Tuning a minibinder against a transcriptional regulator

The starting design is a 68-residue, three-helix minibinder. Its third helix lies across strands and a neighboring helix of the target, a transcriptional regulator, while the other two mostly meet nearby loops.

Target: MTKDRKQALLQLLKEAPKALNGQSLAEHFHVTRQVIVQDIAILRADGAPILSTNRGYIYKQIDTNPYVHKLFKVKHEVEEIGQELLAIVDNGGHVQNTLIDHPVYGEIETLLKLSCRRDVQHFLEQVEHSDFRPLSELTDGIHYHLVEAETQQDLHYIEEALDQLGYLVKD

Starting binder: MTQEEKMELLERIGEDIAERMGEEDRREIRRFMREVRETFNRSPEEYEQILSFALMMLIGAIDKALAQ

Predicted complex (target, then binder):
Amino acid sequence: MTKDRKQALLQLLKEAPKALNGQSLAEHFHVTRQVIVQDIAILRADGAPILSTNRGYIYKQIDTNPYVHKLFKVKHEVEEIGQELLAIVDNGGHVQNTLIDHPVYGEIETLLKLSCRRDVQHFLEQVEHSDFRPLSELTDGIHYHLVEAETQQDLHYIEEALDQLGYLVKD
Amino acid sequence: MTQEEKMELLERIGEDIAERMGEEDRREIRRFMREVRETFNRSPEEYEQILSFALMMLIGAIDKALAQ
């Protein structure tokens, strides 16, 4: 009974677009307001991200991002970095990071945050203007990009573009 | 990790790779890491972009070193 009420309360807060006041919750569940206060305290102790406001209780949306995500495993020549990144952003992808999974050093992540052609061009210009030369004989390696897009179809187009360029690593 | 800690990690990786390579590749990796560090020091607003580029470049060196 109380276990079921606490879960229903949590779900109701998750679905609410705005704060729900304690009296309204008490009426909804046919309990006293003090029972709702106790339920919220227990849910918080169990890790639920519930905030108290002057308007009532609100579930903190930890991830309100409406986009979809995919981690693409890629390999290409260093000179092809621009072509890779443009293929992603021109198909509606937003590149979030560069990641490797190294057998000695573990996972190494750097943030990239590229969302459009201009972002990629700025990135490539920064590399060029920094007297920063690529290694002439060390031109490819397996790495990952976390990409977000508005739809799964966008991710599919991105995957196809990377595959046609020969950059996608298939397991 | 802070940006400086990531840069220091990349420098350790670069040196470990360089020690596994022949003389010409070793010199080139060490030159590359010096340029990365100098660029990192000069361009504080592009730290993540510089680190991402350096990481992408070192991935190829790691694969070559491990194949040997």

Every structure and binding outcome here comes from computation, not experiment. Each variant makes swaps in the parent sequence, the best design so far, and only improvements carry forward. Swapped residues are the binder's, and the partners they touch are the target's.

Problem: S52 hydrogen-bonds to T110 and the L111 backbone, while G60 grazes the loop around D140. If S52Y+G60K were the only difference from the parent sequence, would binding stay the same?

Solution: No, it is predicted to decrease. No reliable pose emerges, perhaps because these sites lack room for large side chains.

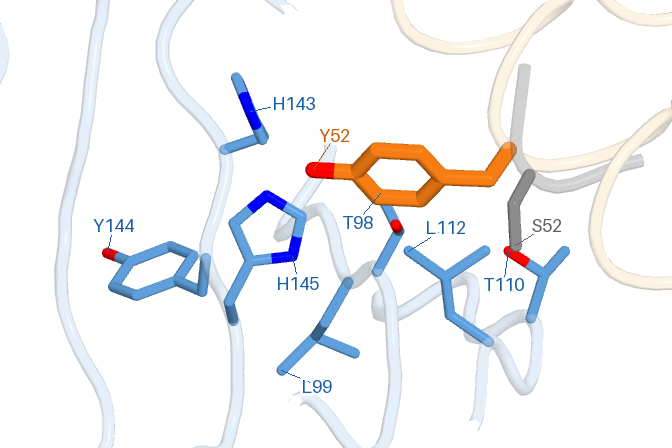
S52Y overlaid on the parent pose near T98, T110 and L112, with the old side chain gray, the new orange and target residues blue. These views use one predicted model apiece and draw its polar contacts as dashes; only those that persist from model to model count as bonds in the text.

Problem: F32 rests against F132 and L135, and R42, in a binder loop, skims D131. Is F32Y+R42Y a gain or a loss?

Solution: Seemingly a large loss in predicted binding. The binder's placement becomes uncertain, leaving the cause unclear.

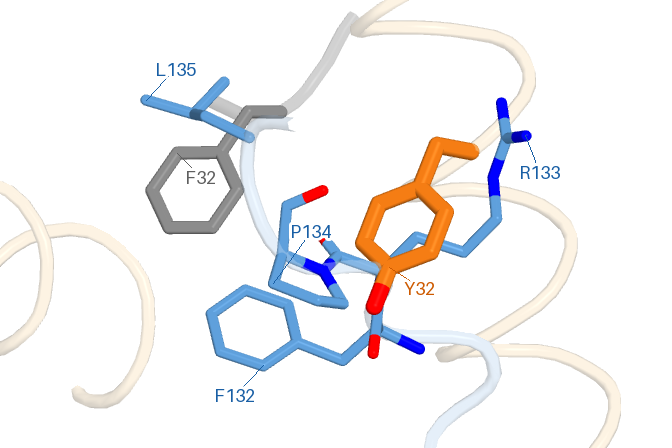
F32Y overlaid on the parent pose beside target F132 and L135.

Problem: E35 touches D131 and F132 and hydrogen-bonds to the R133 backbone, while I62 meets H102. Is E35L+I62R positive, negative or null for affinity?

Solution: Most likely negative, by prediction, with no dependable pose. Leucine cannot make that hydrogen bond and arginine adds charge, so either could be responsible.

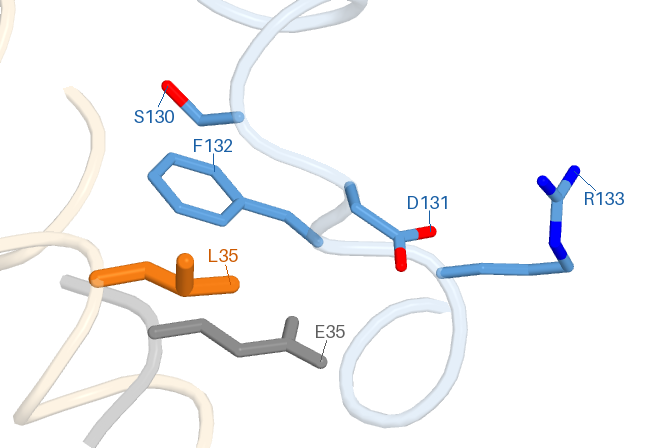
E35L beside target D131, F132 and R133.

Problem: F32 lies against F132 and L135, and S52 bonds to the T110 strand. Would binding hold steady with F32Y+S52Y?

Solution: No, it is expected to fall, and the pose is unresolved. The drop is smaller than with F32Y+R42Y, hinting that R42Y carries its own cost.

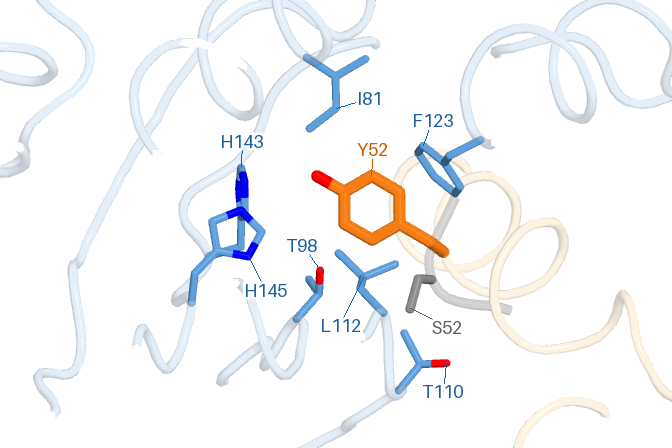
S52Y among target T98, T110, L112 and F123.

Problem: I13 on helix 1 touches Y105, and V36 on helix 2 touches F132. Does I13M+V36M gain or lose binding?

Solution: Seemingly neither; the prediction is a wash. M13 keeps the Y105 contact, while M36 only brushes F132. Both sites appear to tolerate another hydrophobic side chain.

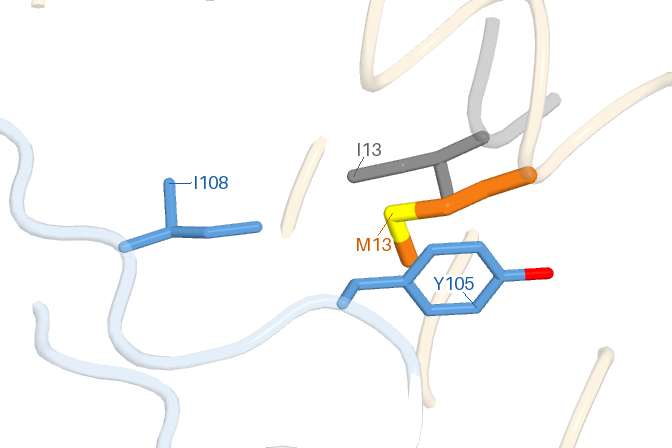
I13M near target Y105 and I108.

Problem: L9 grazes I108, and T39 sits against S130. How does L9W+T39Q rate for affinity?

Solution: Null, most likely, as computed. Q39 reaches F132 as well as S130, but W9 only skims the surface around I108, so its bulk probably goes unused.

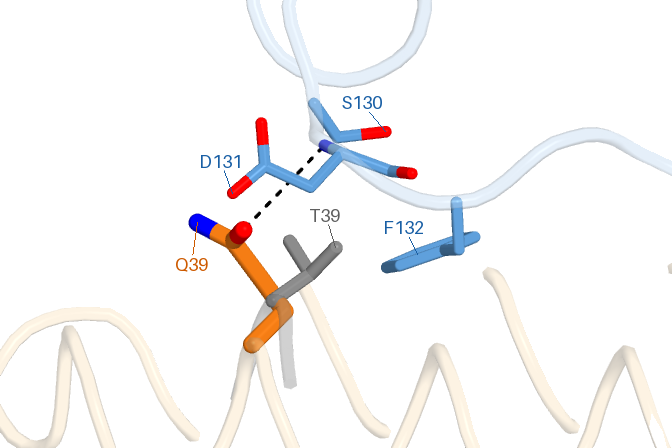
T39Q beside target S130, D131 and F132.

Problem: D25 sits near the similarly negative E137, and I62 touches H102. With only D25E+I62L changed, would binding be the same?

Solution: No, it is predicted to increase, and this becomes the parent sequence. E25 now rests against E137 despite the like charges, and L62 reaches Y105 as well as H102. A closer fit to these target loops may explain the gain.

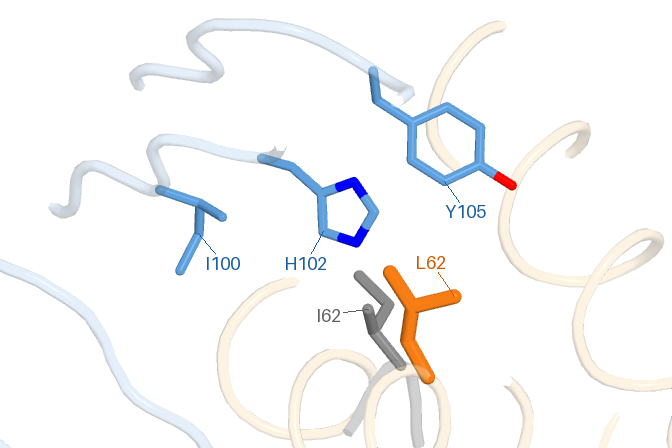
I62L among target I100, H102 and Y105.

Problem: L51 covers T110, and L55 covers I100 and I108, all on target strands. Is L51D+L55V a gain or a loss?

Solution: A large predicted loss, with no trustworthy pose. Burying aspartate is costly, and valine may be too short to cover the isoleucines.

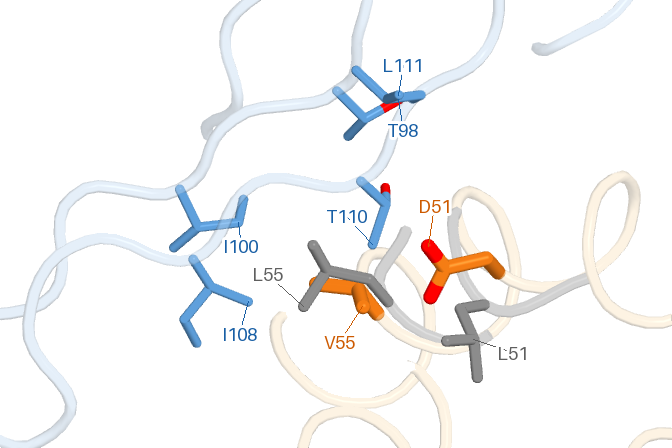
L51D+L55V overlaid on the parent pose near target I100, I108 and T110.

Problem: F53 nestles among I81, F123, V127 and F132, while M57 meets V78, P134 and L138. Is F53W+M57L positive, negative or null?

Solution: Most likely negative for modelled affinity, and the placement is uncertain. Both swaps stay hydrophobic, suggesting that shape matters in this patch.

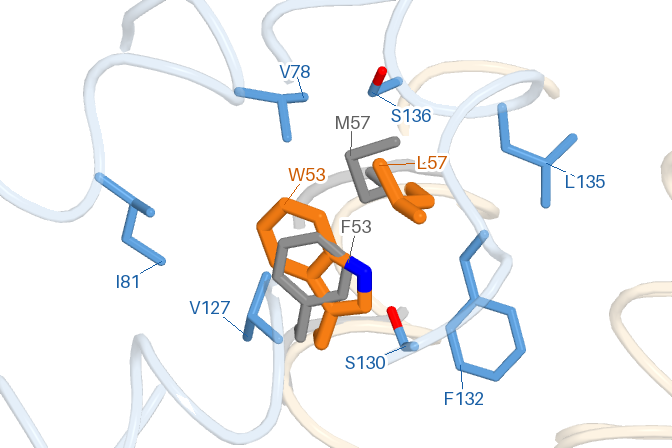
F53W+M57L near target V78, I81, V127 and F132.

Problem: R31 sits near another positive charge, R133, and I50 touches F132. Would R31F+I50M leave binding unchanged?

Solution: No, predicted binding rises sharply, giving a new parent sequence. M50 spans F123, Q126, V127 and F132, while F31 merely brushes D131. Binder R42 gains hydrogen bonds to Q126 and S130. Fuller packing and relief of charge repulsion may both contribute.

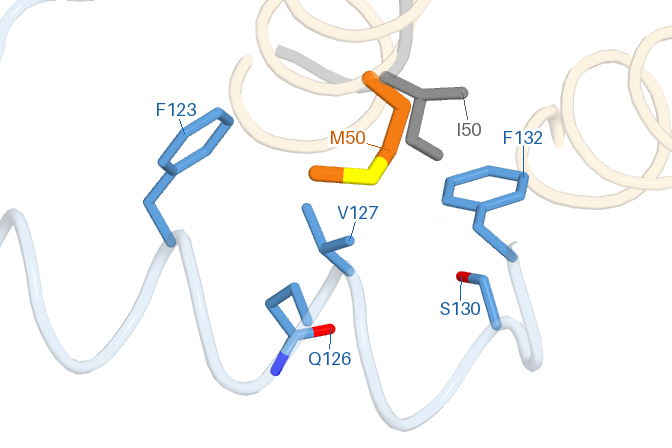
I50M among target F123, Q126, V127 and F132.

Problem: R42 now bonds to Q126 and S130, while E48 lies along T110 and L111, bonding to the latter's backbone. Does R42Y+E48D help or hurt?

Solution: It seemingly hurts predicted binding badly, leaving no credible pose. Tyrosine probably cannot reproduce arginine's bonds, and aspartate may fall short of the strand.

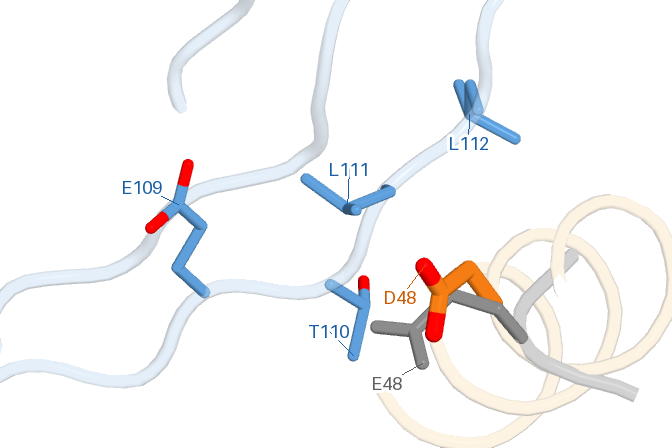
E48D overlaid on the parent pose beside target T110 and L111.

Problem: F31 skims D131, and M56 fits against I81, T98 and H143. How does F31Y+M56R rate for affinity?

Solution: Negative, most likely, in the prediction. Y31 still skims D131. R56 gains a salt bridge to D140 and a hydrogen bond to H143 but leaves I81, and those polar gains may not repay the lost hydrophobic contact.

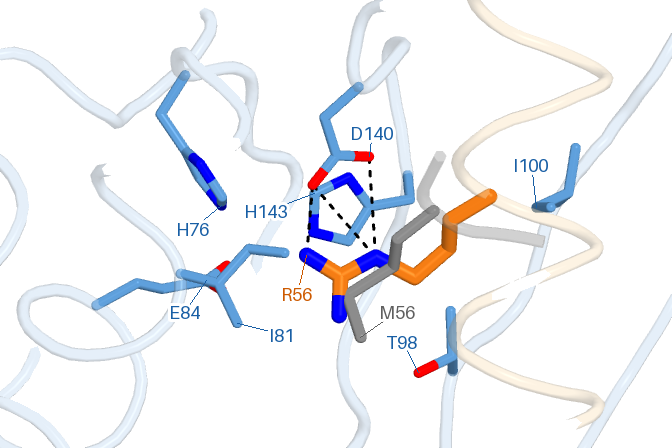
M56R among target I81, T98, D140 and H143.

Problem: F32 touches F132 and L135, and E35 also leans on F132. If F32L+E35S were the only difference, would binding stay level?

Solution: No, it is expected to increase, and both swaps join the parent sequence. L32 and S35 each keep F132, while binder E28 picks up L135. Smaller side chains may let helix 2 settle against this loop.

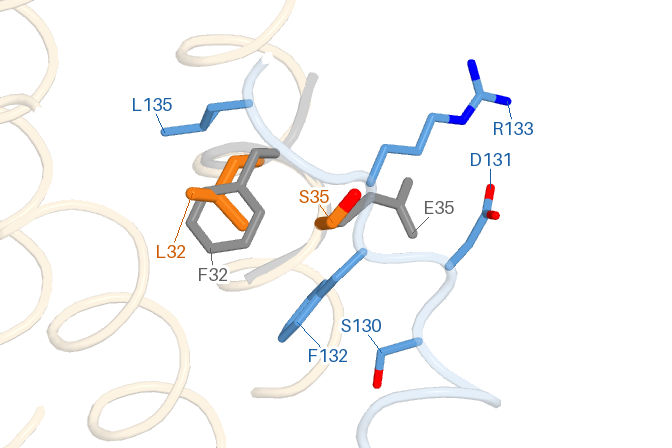
F32L+E35S beside target F132, R133 and L135.

Problem: F31 now rests on R133, while S52 bonds to T98 and T110 and touches L112. Is F31R+S52A a gain or a loss?

Solution: Seemingly a large loss in computed binding. R31 only grazes D131 and R133, and A52 touches T110 without the hydrogen bonds. Renewed repulsion and the missing hydroxyl are both plausible causes.

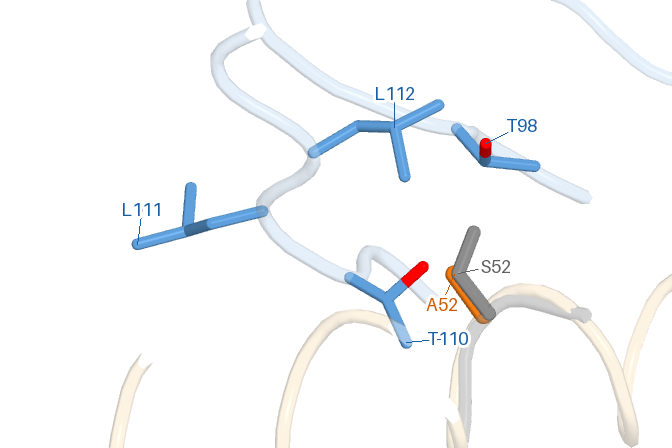
S52A near target T98, T110 and L112.

Problem: E46 hydrogen-bonds to H122, and A61 lightly meets L135, L138 and T139. Is E46A+A61M positive, negative or null?

Solution: Strongly negative for predicted affinity, with no settled pose. Alanine cannot keep the H122 bond, and methionine may crowd the target loop.

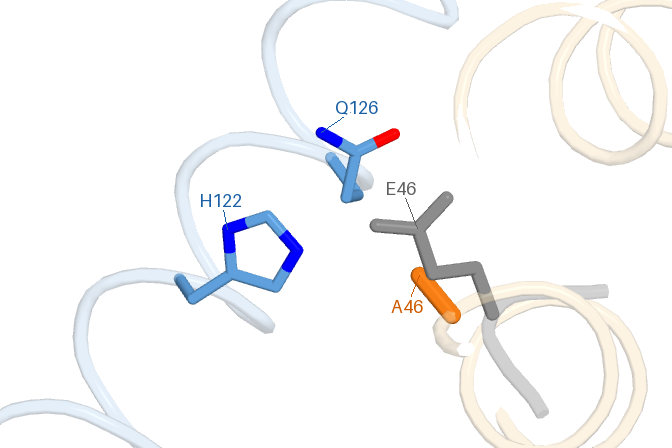
E46A beside target H122 and Q126.

Problem: F31 lies against R133, and M56 against I81, T98 and H143. Would binding remain the same with F31R+M56L?

Solution: No, it is predicted to fall steeply. R31 only brushes D131, and L56 keeps H143 but trades I81 and T98 for I100 and D140. Both variants containing F31R fare much worse, which casts suspicion on that arginine, though neither isolates it.

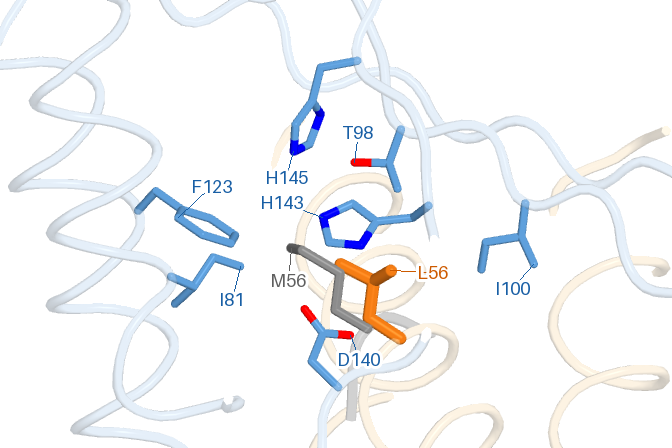
M56L among target I81, I100, D140 and H143.

The best design carries D25E+R31F+F32L+E35S+I50M+I62L and is predicted to bind far better than the start, with a well-defined interface.

Final binder: MTQEEKMELLERIGEDIAERMGEEERREIRFLMRSVRETFNRSPEEYEQMLSFALMMLIGALDKALAQ

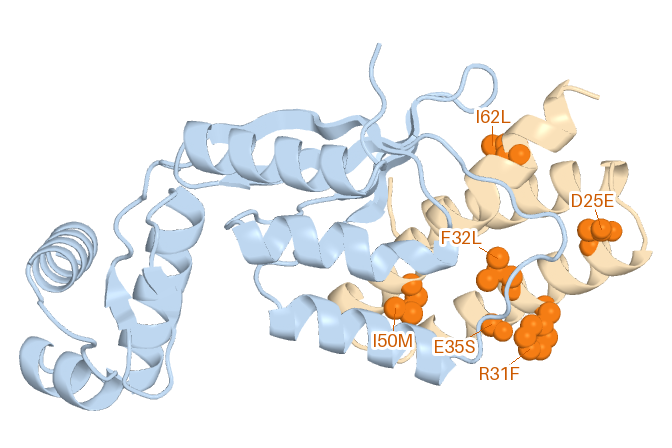
The final complex, with the target pale blue, the binder pale orange and side chains changed from the start as orange spheres.

What does this target want? The predictions favor a hydrophobic face on binder helix 3. There, M50 and F53 cover the target's F123, V127 and F132, M56 and M57 reach its I81 and V78, L55 and I59 cover its I100, and L62 meets its H102 and Y105. Around that face, they favor hydrogen bonds from the binder's R42, E46, E48 and small S52. On helix 2, they favor uncharged F31 beside target R133, and compact L32 and S35 against target F132.

Because the swaps come in pairs, single-residue lessons remain inferences. Still, the predictions argue against tyrosine at binder positions 32, 42 and 52, arginine at 31, charge at 51 or 56, and extra bulk at 53, 60 or 61.